User: The target is a DUF1795 domain-containing protein from Acidobacteriota: MRTWALPLLCTVCLFAESAAGVRWTAPAGWKSEGTRPMRAASYAVPATQPDTENGECVVYFFGAGQGGGIEANIERWKGQFQSAGKPPAAKVNKKTVNTLAVTTVDMSGTYTGMGGPMAVQKTARPGYRLLGAIIEAPGGNLFVKFTGPAKTVGANQQRFEQFVASFRKN

The starting binder is a nanobody: QVQLVESGGGLVQPGRSLRLSCAASGYTISEDVIAWYRQAPGKQRELVASITSSGNTYYADSVKGRFTISRDNGKNTVYLQMNSLKPEDTAVYYCNVVLNDYWGQGTQVTVSS

How does it sit?

Advisor: Numbering runs sequentially along each chain. The binder's CDR3 lies against target Tyr60, Phe62, Arg76 and Phe143, while CDR1 meets Arg76 and CDR2 hydrogen-bonds to Gln66. Its framework covers target Pro37, Met38 and Pro117. Every structure and effect here comes from computational prediction rather than measurement.

User: The first step is Y102W. Binder Tyr102 grazes target Gly79, Gln80 and Met114. Beneficial, detrimental or neutral?

Advisor: Neutral, as predicted. Tryptophan also only skims the target, so the larger ring seems to add little. Tyr102 stays.

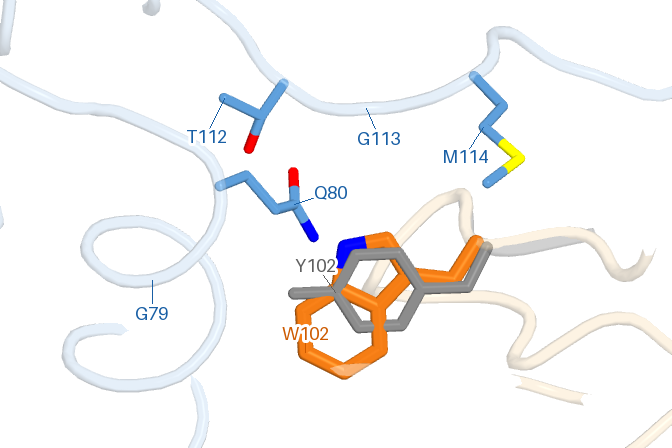
Y102W near target Gln80 and Met114, with the old side chain gray, the new one orange and target residues blue. Dashes in these pictures mark polar contacts in a single prediction; some don't hold up in repeat predictions, and the text doesn't count them.

User: Next is T28V/V33T/V98P. Thr28 has no steady contact, Val33 touches target Phe62, and Val98 touches Met38, Tyr60 and Phe62. Does this impair binding?

Advisor: No, predicted binding improves greatly, making this the best design so far. Val28 brushes target Arg76, Thr33 touches Met38 and Phe62, and Pro98 keeps Met38. Binder Tyr27 gains a hydrogen bond to Arg76. Proline may stiffen CDR3 usefully, but no single swap can take the credit.

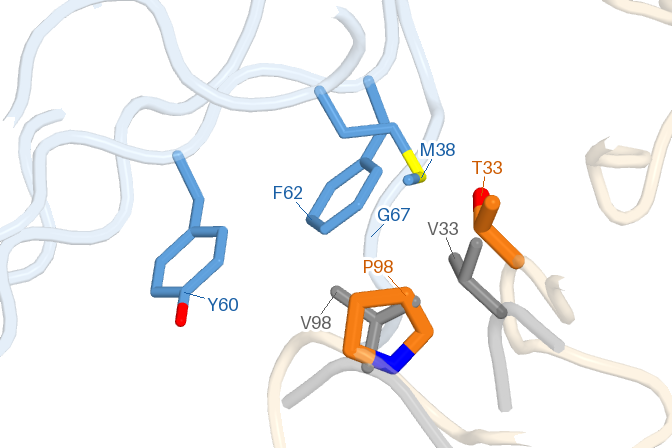
V98P and V33T beside target Met38, Tyr60 and Phe62.

User: Ser53 in CDR2 hydrogen-bonds to target Gln66 through backbone and side chain. Is S53Y predicted to bind more strongly?

Advisor: No, far more weakly, and the model cannot place it reliably. A bulky ring probably cannot reproduce serine's close polar fit. Ser53 stays.

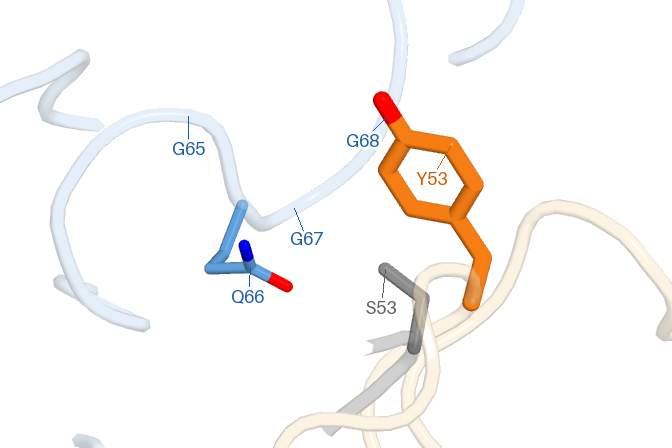
S53Y beside target Gln66 and its neighboring glycines.

User: Pro98 rests on target Met38. Does P98I strengthen or weaken binding?

Advisor: It is predicted to weaken it sharply, leaving no dependable pose. Isoleucine is hydrophobic too, so the loop may be missing proline's backbone constraint. Pro98 stays.

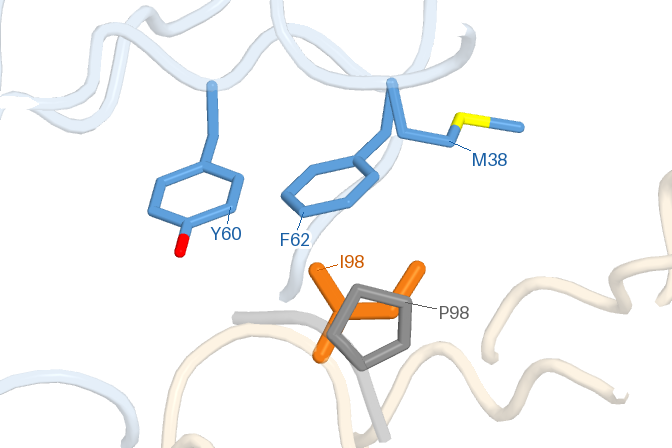
P98I beside target Met38, Tyr60 and Phe62.

User: Ala35 lightly touches target Met38. What is the net effect of A35W?

Advisor: A large predicted loss, with no trustworthy placement. There is probably too little room for tryptophan, so alanine remains.

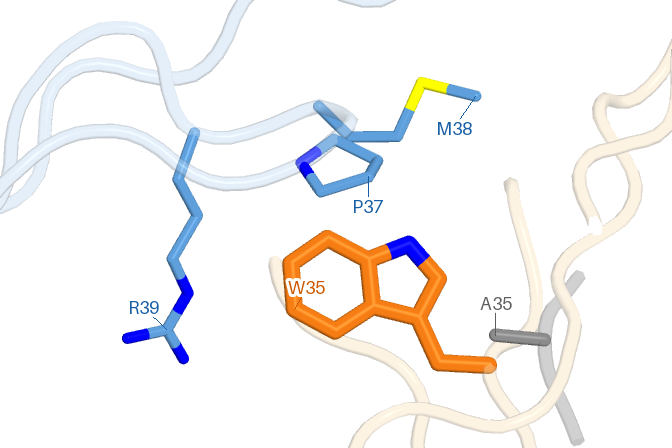
A35W beside target Pro37, Met38 and Arg39.

User: Asn100 hydrogen-bonds to target Asn73, lies against Arg76 and bonds to Gln80 through its backbone. Your verdict on N100Q?

Advisor: Favorable: predicted binding goes up, and this becomes the best design so far. Gln100 keeps target Asn73 and Arg76 and adds a hydrogen bond to Trp77. Its extra methylene probably brings the amide within better reach.

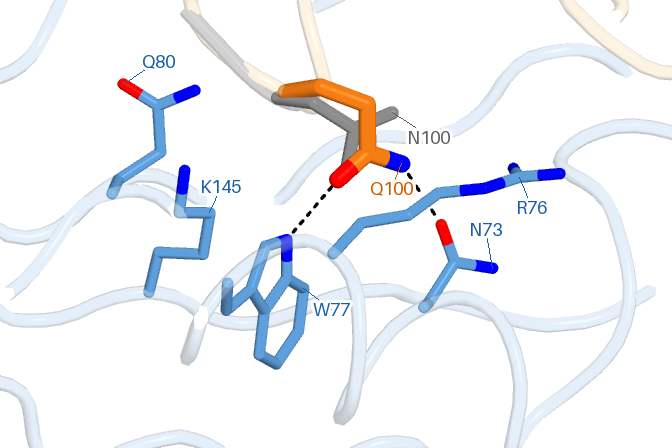
N100Q among target Asn73, Arg76, Trp77 and Gln80.

User: Now S53Y on this background, where Ser53 still bonds to target Gln66. Which label fits?

Advisor: Detrimental in the prediction. Tyr53 only grazes target Gly65 and Gln66, and binder Tyr27 loses its bond to Arg76. Giving up serine's hydrogen bonds plausibly explains the loss on both backgrounds. Serine stays.

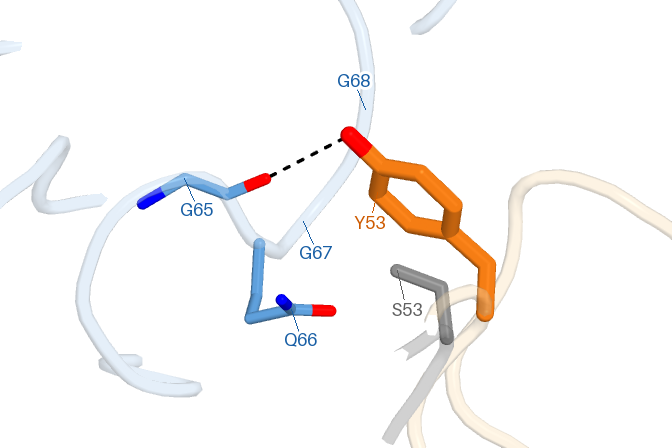
S53Y near target Gly65, Gln66, Gly67 and Gly68.

User: Take P98W/Q100D/Y102E. Pro98 touches target Met38, Gln100 meets Asn73, Arg76 and Trp77, and Tyr102 rests on Gln80. Is binding impaired?

Advisor: Yes, predicted binding is severely impaired, and no convincing complex emerges. Added bulk, a shorter reach or new negative charges could each contribute. None of these swaps is kept.

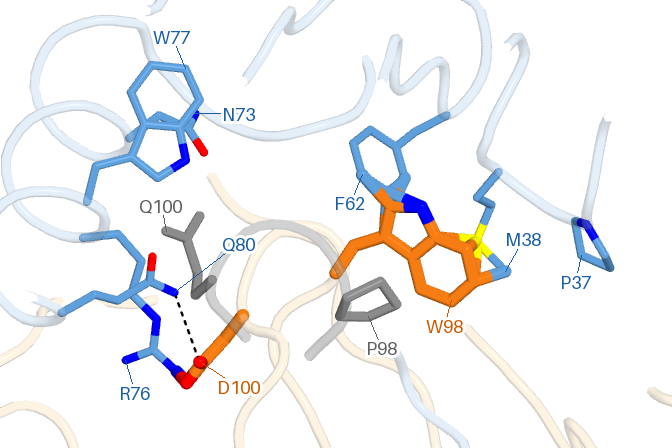
P98W and Q100D with target Met38, Phe62, Asn73 and Trp77.

User: Does Y102M alone, replacing that ring on target Gln80, bind more strongly?

Advisor: Yes, it is predicted to, and it becomes the best design so far. Met102 has no steady target contact. Elsewhere, binder Gln39 reaches target Met118, and binder Asp101 bonds to the backbone of target Gly115. The benefit may be indirect, as the swapped residue's contacts don't explain it.

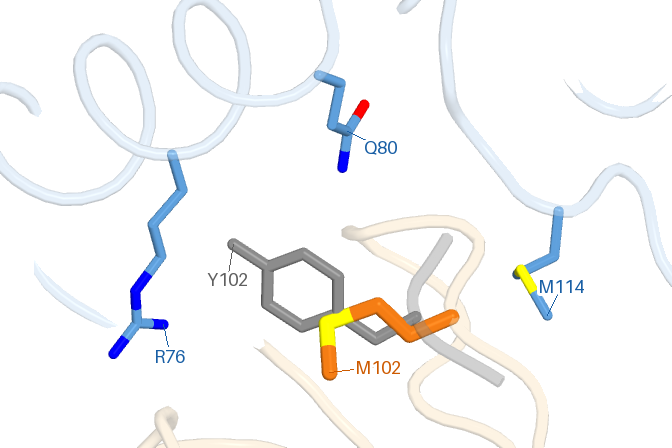
Y102M near target Arg76, Gln80 and Met114.

User: Gln100 now hydrogen-bonds to target Asn73 and Gln80 and lies against Arg76. Does Q100N strengthen or weaken binding?

Advisor: It is predicted to weaken it greatly. Asn100 keeps the Arg76 contact and a backbone bond to Gln80, but its side-chain hydrogen bonds disappear. Length again seems to matter, and glutamine stays.

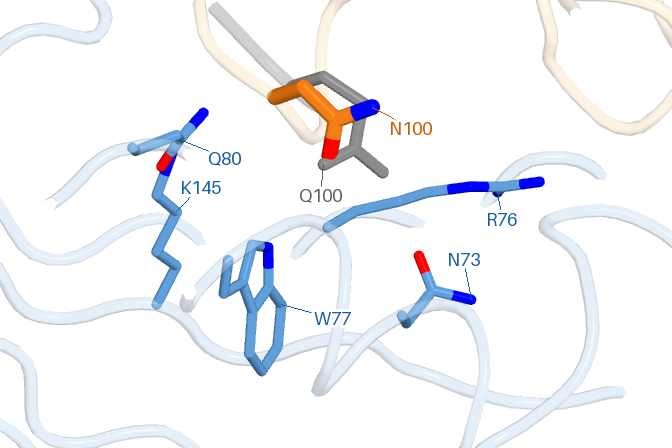
Q100N among target Asn73, Arg76, Trp77 and Gln80.

User: Tyr27 in CDR1 leans on target Arg76 and hydrogen-bonds to it. What is the net effect of Y27E?

Advisor: A predicted gain, making this the best design so far. Glu27 still lies against the arginine and now forms a salt bridge with it. The charge pairing probably helps, even though the contacts gained with Met102 fade.

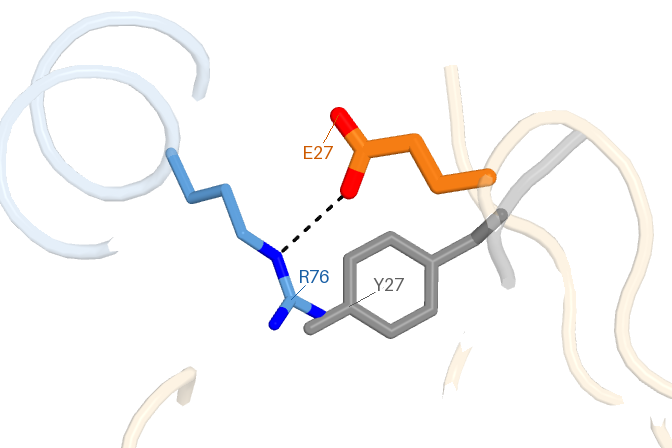
Y27E beside target Arg76.

User: Asp101 hydrogen-bonds to target Tyr111. Your verdict on D101V?

Advisor: Strongly unfavorable: predicted binding drops. Val101 only brushes its surroundings, including target Tyr111 and Lys145. Valine's side chain cannot accept a hydrogen bond, which likely suits this spot poorly. Asp101 stays.

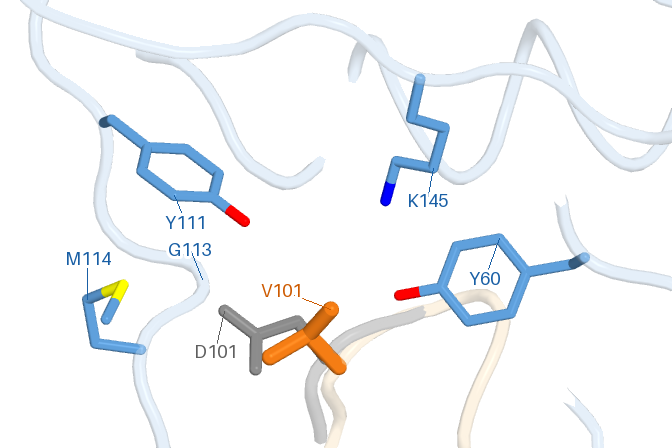
D101V near target Tyr60, Tyr111 and Lys145.

User: Ser54 bonds to target Gln66 through backbone and side chain. How would you label S54N?

Advisor: Neutral, by the prediction. Asn54 keeps the backbone bond and rests against Gln66, perhaps offsetting the lost side-chain bond. Ser54 stays.

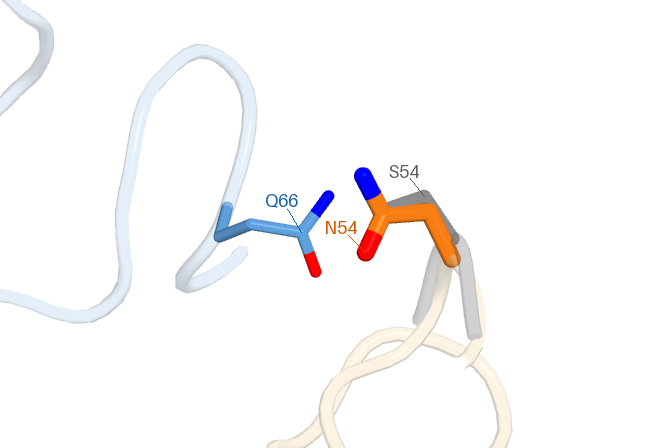
S54N beside target Gln66.

User: Leu99 nestles among target Tyr60, Phe62, Trp77 and Phe143, with backbone bonds to Trp77 and Lys145. Does L99T impair binding?

Advisor: Yes, heavily in the prediction, and its placement becomes uncertain. Threonine is probably too small and polar to fill this aromatic pocket. Leucine stays.

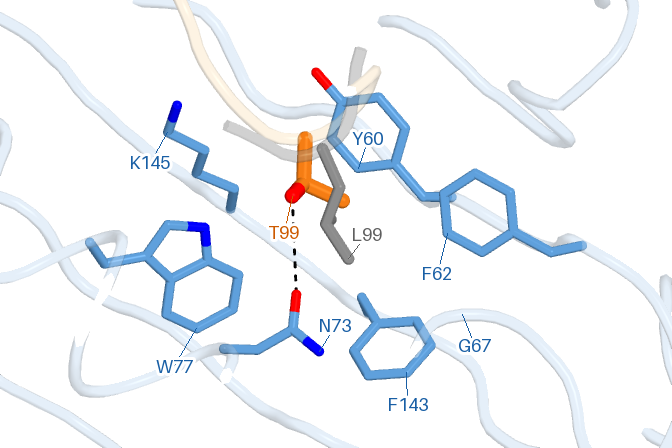
L99T among target Tyr60, Phe62, Trp77 and Phe143.

User: Consider T33Q/T52N/L99G. Thr33 touches target Met38 and Phe62, Thr52 bonds to Gln66, and Leu99 occupies that pocket. Is binding stronger?

Advisor: No, it is predicted to be far weaker, without a reliable pose. Glycine would leave the pocket empty, though the other swaps may share the blame. All are dropped.

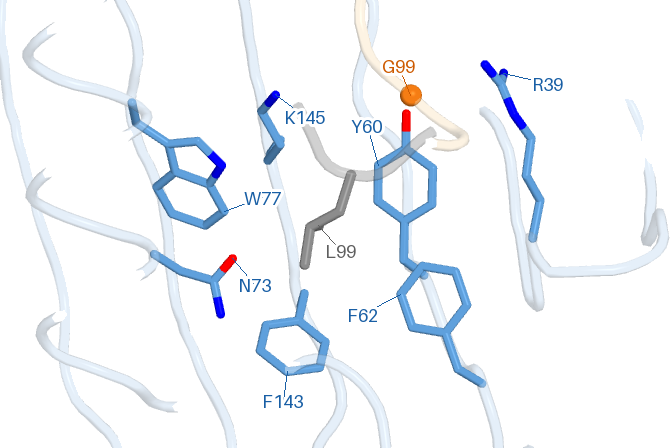
L99G laid onto the earlier design's pose, near target Tyr60, Phe62, Trp77 and Phe143.

User: Does P98A, replacing the proline on target Met38, strengthen or weaken binding?

Advisor: It is predicted to weaken it greatly. Ala98 touches target Met38 and Phe62, yet binder Asp101 loses its bond to target Tyr111. As with isoleucine, this suggests proline matters for loop shape more than for contact. Pro98 stays.

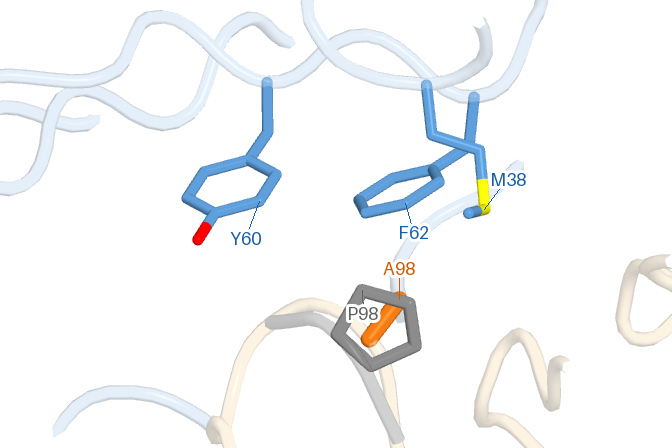
P98A beside target Met38, Tyr60 and Phe62.

User: Which design is best overall?

Advisor: The one carrying Y27E/T28V/V33T/V98P/N100Q/Y102M, with a confidently modelled interface and far better predicted binding than the start: QVQLVESGGGLVQPGRSLRLSCAASGEVISEDTIAWYRQAPGKQRELVASITSSGNTYYADSVKGRFTISRDNGKNTVYLQMNSLKPEDTAVYYCNVPLQDMWGQGTQVTVSS

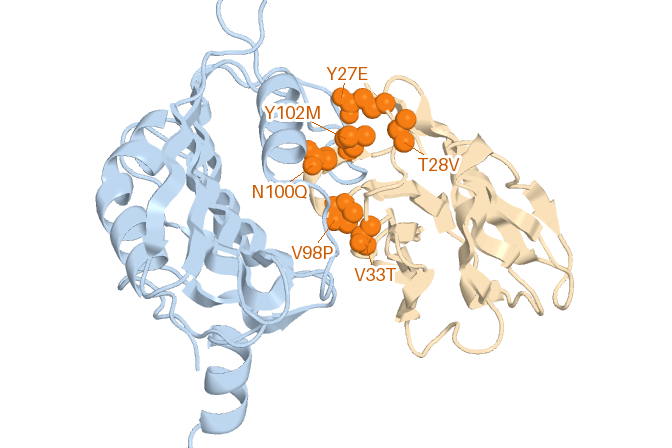
The final complex, with the target pale blue, the binder pale orange and side chains changed from the start as orange spheres.

User: What does this target want from a binder?

Advisor: The predictions favor a CDR3 with proline at 98, leucine at 99 in the target's aromatic pocket, glutamine at 100 reaching target Asn73 and Trp77, and aspartate at 101 bonding to target Tyr111. Methionine is preferred at 102, for unclear reasons.

Around that core, they favor acidic binder residues at target Arg76, here Glu27 and Asp32, and small polar CDR2 residues at target Gln66, especially Ser53. Binder Thr33, Ala35 and Leu47 cover target Met38, while the framework, including Trp103, rests on target Pro117.

They argue against bulky rings at binder positions 35 and 53, replacing Pro98, shortening Leu99 or Gln100, and putting a nonpolar side chain such as valine at 101.